The target is a pentatricopeptide repeat-containing protein from Zizania palustris.

Target sequence: MDKAYDLFRDMKKQGISPDVVTYNSIIYGLCKSKAMDKTYDLFRDMKKQGISPDVVTYNSIIDGLCKSKAMDKAYDLFRDMKKQGISPDVVTYNSIIDGLCKSKAMDKAYDLFRDMKKQGISPDVVTYNSIIYGLCKSKAMDKTYDLFREMKKQGISPDVVTYNSIICCYLYLRVGA

Starting minibinder: EEELLRRFAKAFRQLLEQLKSKAEDEEEKEELSPEAELMTEVFEELSEVDPEQAQKFMKRLEKAVKRLQ

Predicted structure:
Amino acid sequence: MDKAYDLFRDMKKQGISPDVVTYNSIIYGLCKSKAMDKTYDLFRDMKKQGISPDVVTYNSIIDGLCKSKAMDKAYDLFRDMKKQGISPDVVTYNSIIDGLCKSKAMDKAYDLFRDMKKQGISPDVVTYNSIIYGLCKSKAMDKTYDLFREMKKQGISPDVVTYNSIICCYLYLRVGA
Amino acid sequence: EEELLRRFAKAFRQLLEQLKSKAEDEEEKEELSPEAELMTEVFEELSEVDPEQAQKFMKRLEKAVKRLQ
């Protein structure tokens, strides 16, 4: 990451304009290190330089905000991307749903789960895994079972993450390990 | 695979018996049956998709049963 940021500075020093891929790479790295102030600075800079943010830009920042538990800001950006004509995708919804589930805001997570379907964006295994994890952590094993059957009914195959989430949460719930 | 499923059934039955003995009321005991159905289904499917992970889970389950004793 430091090498990418140094390259970015060198490009600007030499008068070479970074493109959206360059900005997105650096924004992604800043989000992963939770440097959200610098992330916003770079987000503003790309717009000032005439480089339009895309769905990758928004998804990276939204994910970083959700992982930093800044859910209000994540929702603000979710609304902003739609206002700017940038359609949320399954990655967008998955980031917010995951953040809500980890914050135990399960009602809001279900609202967003219903909204993505209404918008024609199909839930995937990542979507179901996030909700299943939240349900397990909330000790709602009957709802976990219902959702596990629902994902299969919808043609979405459980994967190792699905099974591990259920097993680990069950053992934690019943054994304390 | 058949051997692994037999190990699971044995260890999980032991776990359920311990959980039933620790249950405070009939409502708590009734919750164990749906959970057992889920865990059995999950383990069977994991065994088919990723036998190596099923083996790792089996070891964790057996260790967990010993901790409760």
């Amino acid at each position: 990451m430091d090498k990418a940021y140094d390259l970015f500075r060198d490009m600007k020093k030499q008068g070479i304009s970074p493109d959206v891929v360059t900005y997105n790479s650096i924004i992604y790295g800043l989000c992963k290190s939770k440097a959200m102030d610098k992330t916003y600075d770079l987000f503003r800079d790309m717009k000032k330089q005439g480089i339009s943010p895309d769905v990758v830009t928004y998804n990276s920042i939204i994910d970083g905000l959700c992982k930093s538990k800044a859910m209000d800001k994540a929702y603000d950006l979710f609304r902003d991307m739609k206002k700017q004509g940038i359609s949320p995708d399954v990655v967008t919804y998955n980031s917010i749903i995951d953040g809500l589930c980890k914050s135990k805001a399960m009602d809001k997570a279900y609202d967003l789960f219903r909204d993505m379907k209404k918008q024609g964006i199909s839930p995937d295994v990542v979507t179901y895994n996030s909700i299943i994890y939240g349900l397990c952590k909330s000790k709602a094993m009957d709802k976990t079972y219902d959702l596990f059957r629902e994902m299969k009914k919808q043609g979405i195959s459980p994967d190792v993450v699905t099974y591990n989430s259920i097993i680990c949460c069950y053992l934690y719930l019943r054994v304390g390990a | 695979e058949e051997e692994l499923l037999r190990r699971f059934a044995k260890a999980f039955r032991q776990l359920l018996e311990q959980l039933k003995s620790k249950a405070e009321d009939e409502e708590e005991k009734e919750e164990l049956s749906p959970e057992a159905e889920l865990m059995t289904e999950v383990f069977e499917e994991l065994s088919e998709v990723d036998p190596e992970q099923a083996q790792k889970f089996m070891k964790r389950l057996e260790k967990a049963v010993k901790r409760l004793q």

Every structure and every effect here comes from computed predictions, not measurements.

## Step 1: L38I, K63R, R67K

We begin with three replacements. Binder Leu38 rests against target Tyr145, Phe148 and Ile166, Arg67 grazes target Ala177, and Lys63 has no steady partner. Once they are introduced, predicted binding is neither tighter nor weaker, so the starting design remains our parent. Ile38 keeps only Tyr145, but new contacts elsewhere may compensate.

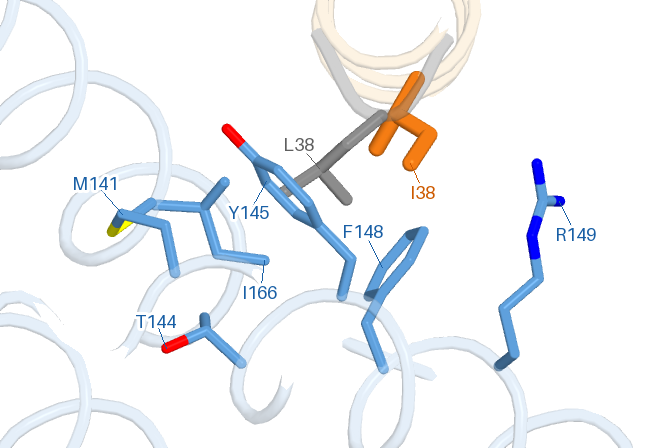
L38I (old side chain gray, new orange) with target Tyr145, Phe148 and Ile166 (blue). Here and below, any dashes link polar atoms that lie close in one sampled model; only those that persist from model to model count as bonds in the text.

## Step 2: E35L, E37Q, L38I

Binder Glu35 touches target Met141 and Tyr170 and forms a salt bridge with Arg174, while Glu37, beside Leu38, brushes target Tyr145. Once these replacements are made, the binder is expected to grip far more loosely. No reliable pose emerges. Since L38I was tolerated earlier, suspicion falls on the lost glutamates.

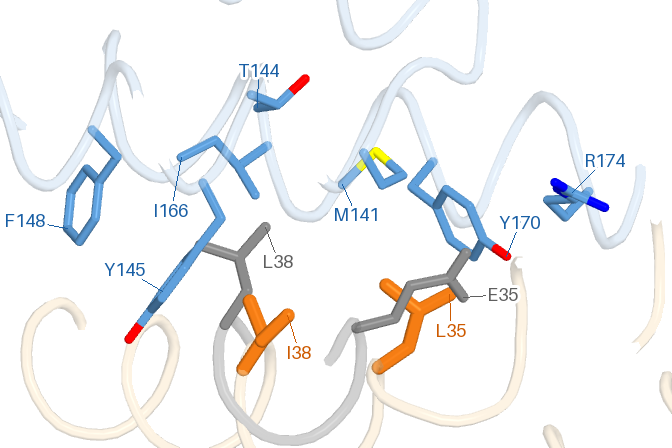
E35L and L38I with target Tyr145, Tyr170 and Arg174.

## Step 3: L38W

Grafting tryptophan onto the parent, where Leu38 meets target Tyr145, Phe148 and Ile166, leaves the predicted grip about unchanged. Trp38 lies against target Met141, Asp142 and Tyr145, apparently trading one patch for another. We keep leucine.

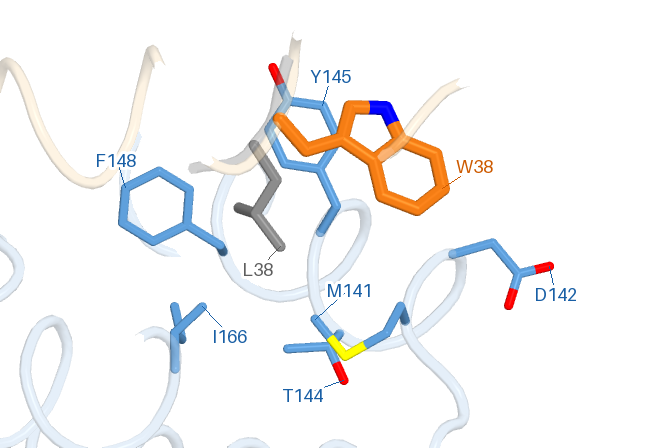
L38W with target Met141, Asp142 and Tyr145.

## Step 4: L15Q, L16R, E37L

Let's talk about replacing Leu15, which touches target Val175, along with Leu16 and Glu37, which skim target Tyr170 and Tyr145. It badly hurts predicted binding. Leu37 settles against Tyr145, but the binder's first helix loses its hold on target Tyr170, Arg174 and Val175, perhaps because polar residues unsettle its packing.

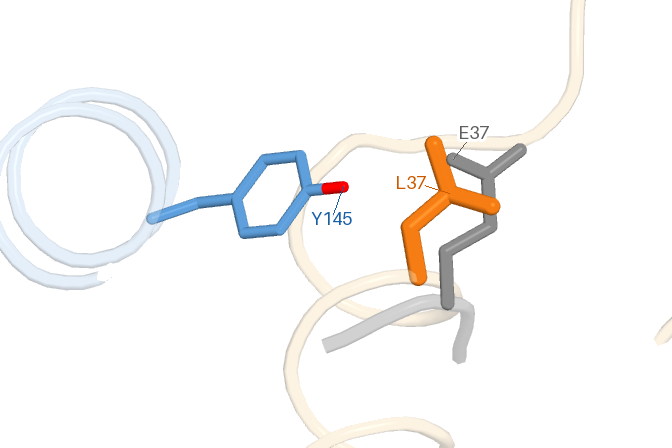
E37L with target Tyr145.

## Step 5: Q53I, R67Q, L68E

In the binder's third helix, Gln53 grazes target Val160 and Asn164, Arg67 grazes target Ala177, and Leu68 leans on target Val175. The expected effect on affinity is strongly detrimental. The binder cannot be placed with confidence, though a charge beside nonpolar Val175 is a plausible cause.

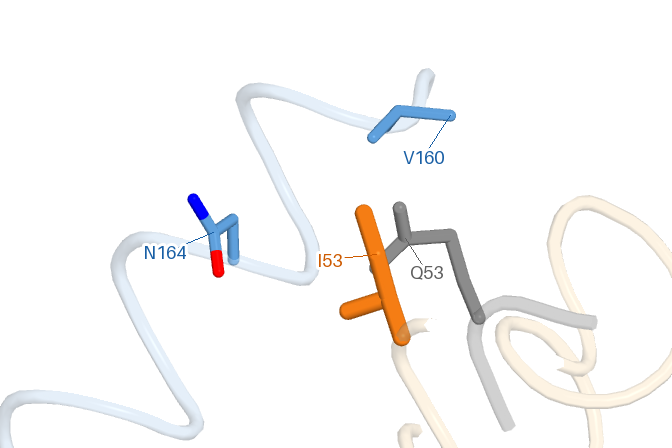
Q53I with target Val160 and Asn164.

## Step 6: L38M, M39K, A64M

Here Leu38 changes along with Met39, which lies on target Ile167 and Tyr170, and Ala64, which meets target Val175. Relative to the parent, the trio is predicted to strongly disfavor complex formation. The pose is uncertain, but burying lysine on that hydrophobic surface would probably be costly.

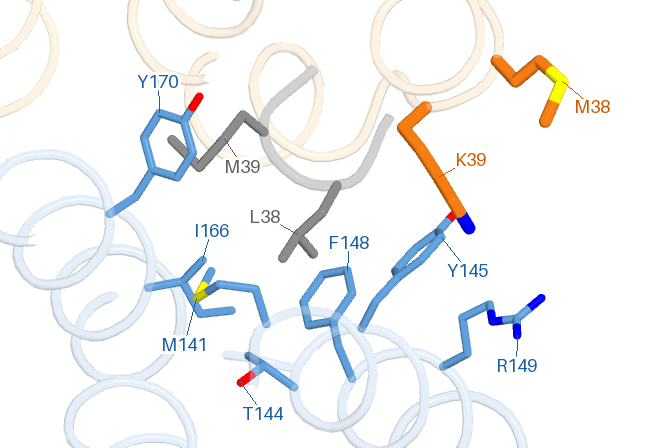
L38M and M39K, overlaid on the parent's pose, with target Phe148, Ile166 and Tyr170.

## Step 7: R67Q

Binder Arg67 only just reaches target Ala177. With R67Q introduced alone, modelled binding is about as tight as before, and the parent stays. Gln67 has no steady partner, but there was little to lose. That points to Q53I or L68E in step 5.

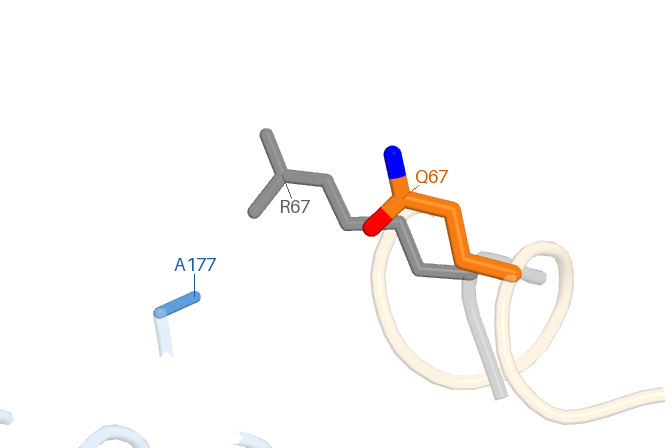
R67Q with target Ala177.

## Step 8: L32E, L38F, R67V

Binder Leu32 and Arg67 brush target Arg174 and Ala177, respectively, and Leu38 sits on its hydrophobic patch. Once all three are replaced, the predicted grip is looser. Phe38 adds target Met141 and Thr144, but Glu32 and Val67 find no steady partners, and binder Glu31 loses its salt bridge to Arg174. The losses may outweigh the gains.

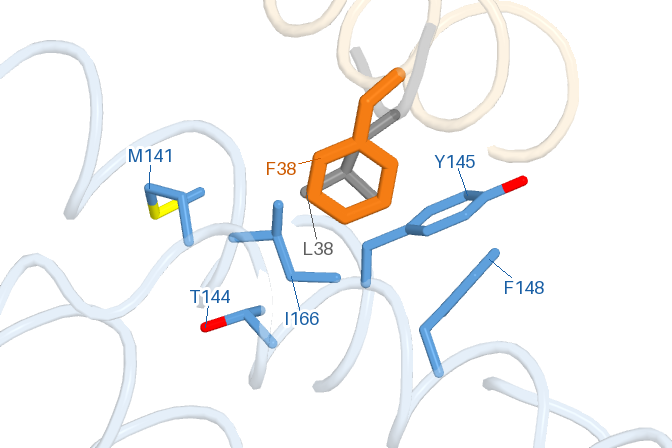
L38F with target Met141, Thr144 and Phe148.

## Step 9: E45F

Binder Glu45 lies against target Phe148, pairs with the charge of Lys152 and hydrogen-bonds to Tyr163. Grafting E45F onto the parent greatly loosens its computed grip. Phe45 touches target Val160 and Tyr163, but the ring can supply neither polar bond, which likely explains the loss.

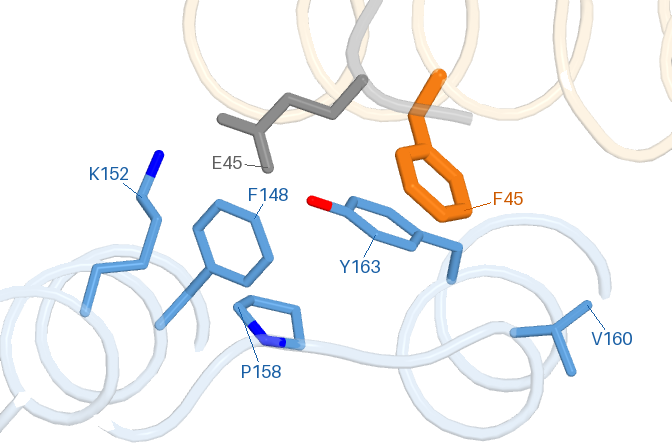
E45F with target Lys152, Val160 and Tyr163.

## Step 10: L19M, E37K, L46D

Let's turn to Leu19, against target Arg174, Glu37, skimming target Tyr145, and Leu46, against target Tyr163. Replacing them severely hurts predicted binding. With no trustworthy pose, we can only suspect a cause, such as aspartate's charge where leucine met an aromatic ring.

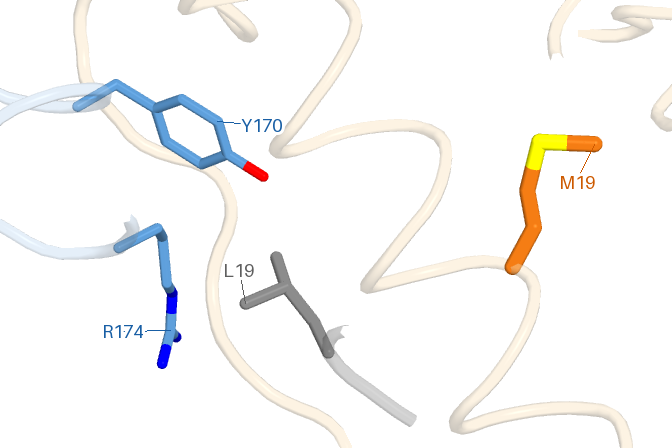
L19M, overlaid on the parent's pose, with target Tyr170 and Arg174.

## Step 11: L38F

Now only Leu38 changes, at its site on target Tyr145, Phe148 and Ile166. The predicted effect on affinity is beneficial, and this becomes the parent. Phe38 keeps those partners and adds target Met141 and Thr144, so its flat ring seems to fill the site better. Step 8's loss therefore probably involves L32E or R67V.

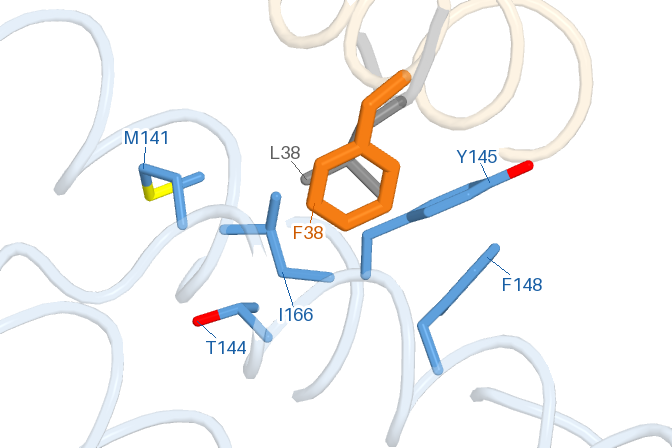
L38F with target Met141, Thr144, Tyr145, Phe148 and Ile166.

## Step 12: E35D, A36G, F57N

In this parent, Glu35 meets target Met141, Tyr170 and Arg174, Ala36 has no steady partner, and Phe57 covers target Asn164, Ile167 and Cys168. The replacements seem to favor complex formation in the prediction, and all three carry forward.

Asp35 gives up the Arg174 salt bridge and hydrogen-bonds to Tyr170. Asn57 hydrogen-bonds to Asn164 while still touching Ile167, and binder Arg67 now bonds to the backbone of target Gly176. These bonds may explain the gain, but we cannot credit any single replacement.

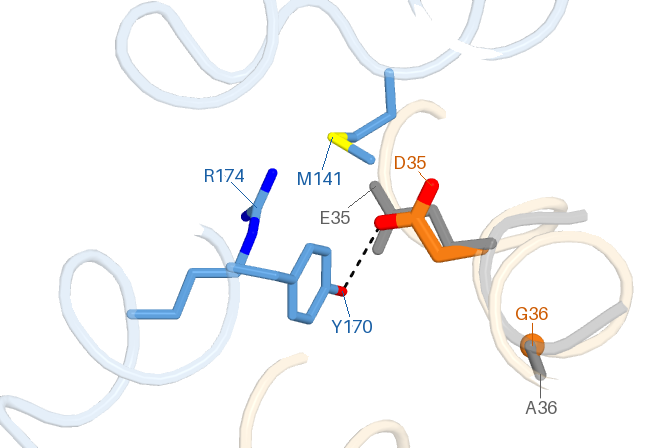
E35D and A36G with target Met141, Tyr170 and Arg174.

## Step 13: L32K, M39I, V49A

Binder Leu32 now rests on target Arg174, Met39 on target Ile166, Ile167 and Tyr170, and Val49 on target Tyr163. Once these replacements are introduced, the design becomes a far weaker predicted binder. Lys32 leaves Arg174, Ile39 keeps only Tyr170, Ala49 hardly reaches Tyr163, and Asp35 loses its hydrogen bond. Thinner packing and charge repulsion may both contribute.

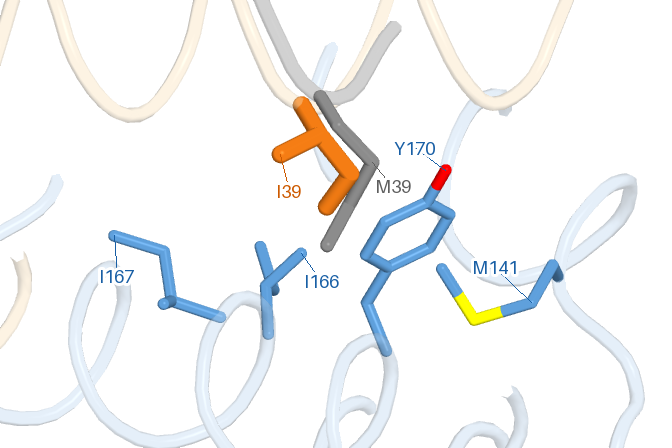
M39I with target Ile166, Ile167 and Tyr170.

## Step 14: L16I, L32N, F38W

Binder Leu16 grazes target Tyr170, Leu32 meets target Arg174, and Phe38 fills its broad patch. Once they are replaced, the binder is expected to grip much more loosely than the parent. Asn32 gains a backbone hydrogen bond to Tyr170, but binder Ile16 and Asp35 lose that tyrosine, and Trp38 misses target Thr144 and Phe148. Tryptophan may fit less well than phenylalanine, having only matched leucine in step 3.

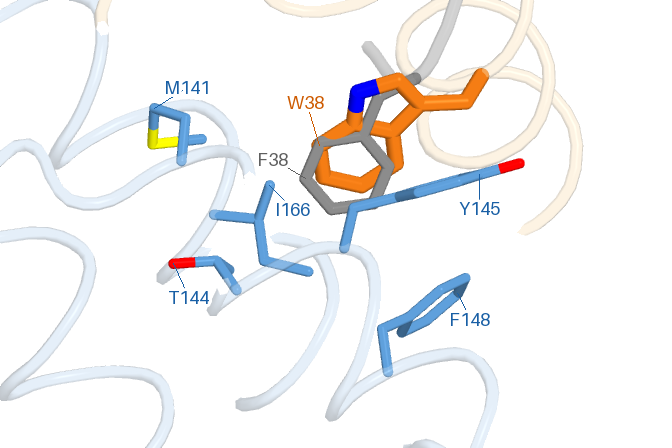
F38W with target Met141, Thr144, Tyr145 and Phe148.

## Step 15: F12M, L46V, N57Q

Binder Phe12 touches target Tyr170, Leu46 spans target Val160 and Tyr163, and Asn57 bonds to target Asn164. Grafting these replacements onto the parent loosens its predicted grip. Met12 and Gln57 preserve their contacts, and binder Asp35 gains a salt bridge to target Arg174. The shorter Val46 loses Val160, which may matter, but the contacts don't settle it.

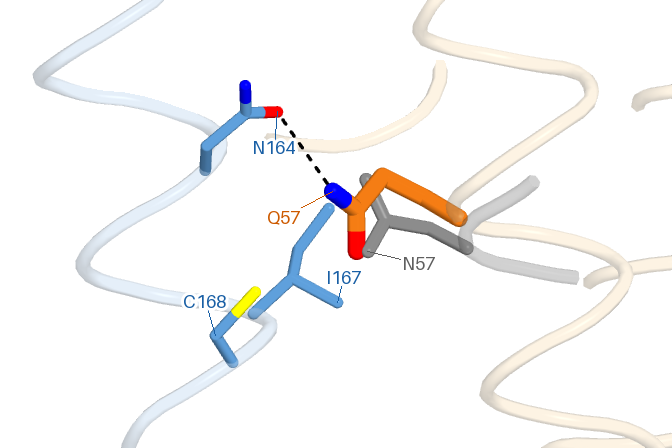
N57Q with target Asn164, Ile167 and Cys168.

## What this target wants

The best design comes from step 12. It carries E35D, A36G, L38F and F57N, and is predicted to bind more tightly than the start.

Final sequence: EEELLRRFAKAFRQLLEQLKSKAEDEEEKEELSPDGEFMTEVFEELSEVDPEQAQKNMKRLEKAVKRLQ

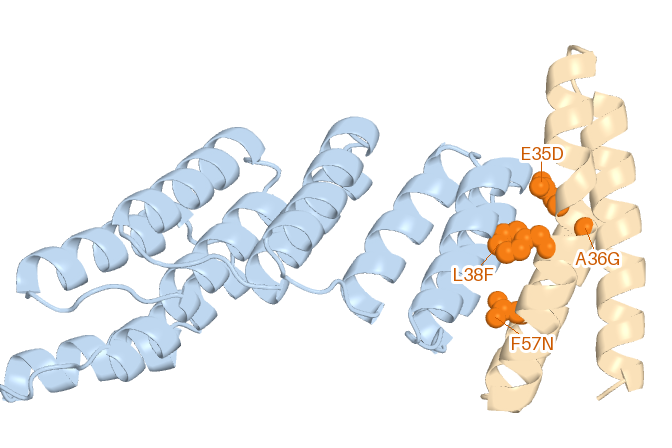
The whole final complex, target pale blue and binder pale orange, with side chains that differ from the start as orange spheres.

The predictions favor a hydrophobic face on the binder's second helix. Phe38, the one gain isolated on its own, covers the patch around target Tyr145 and Phe148, while binder Met39, Val42 and Leu46 cover target Tyr163, Ile166 and Ile167.

Around that face, they favor matched polar groups: Glu45 for target Lys152 and Tyr163 and, as a set with Gly36, Asp35 for target Tyr170 and Asn57 for target Asn164.

They disfavor phenylalanine at binder position 45. More tentatively, since these replacements came in groups, they argue against new charges at binder positions 32, 39, 46 and 68, polar residues at 15 and 16, and shorter side chains along the hydrophobic face.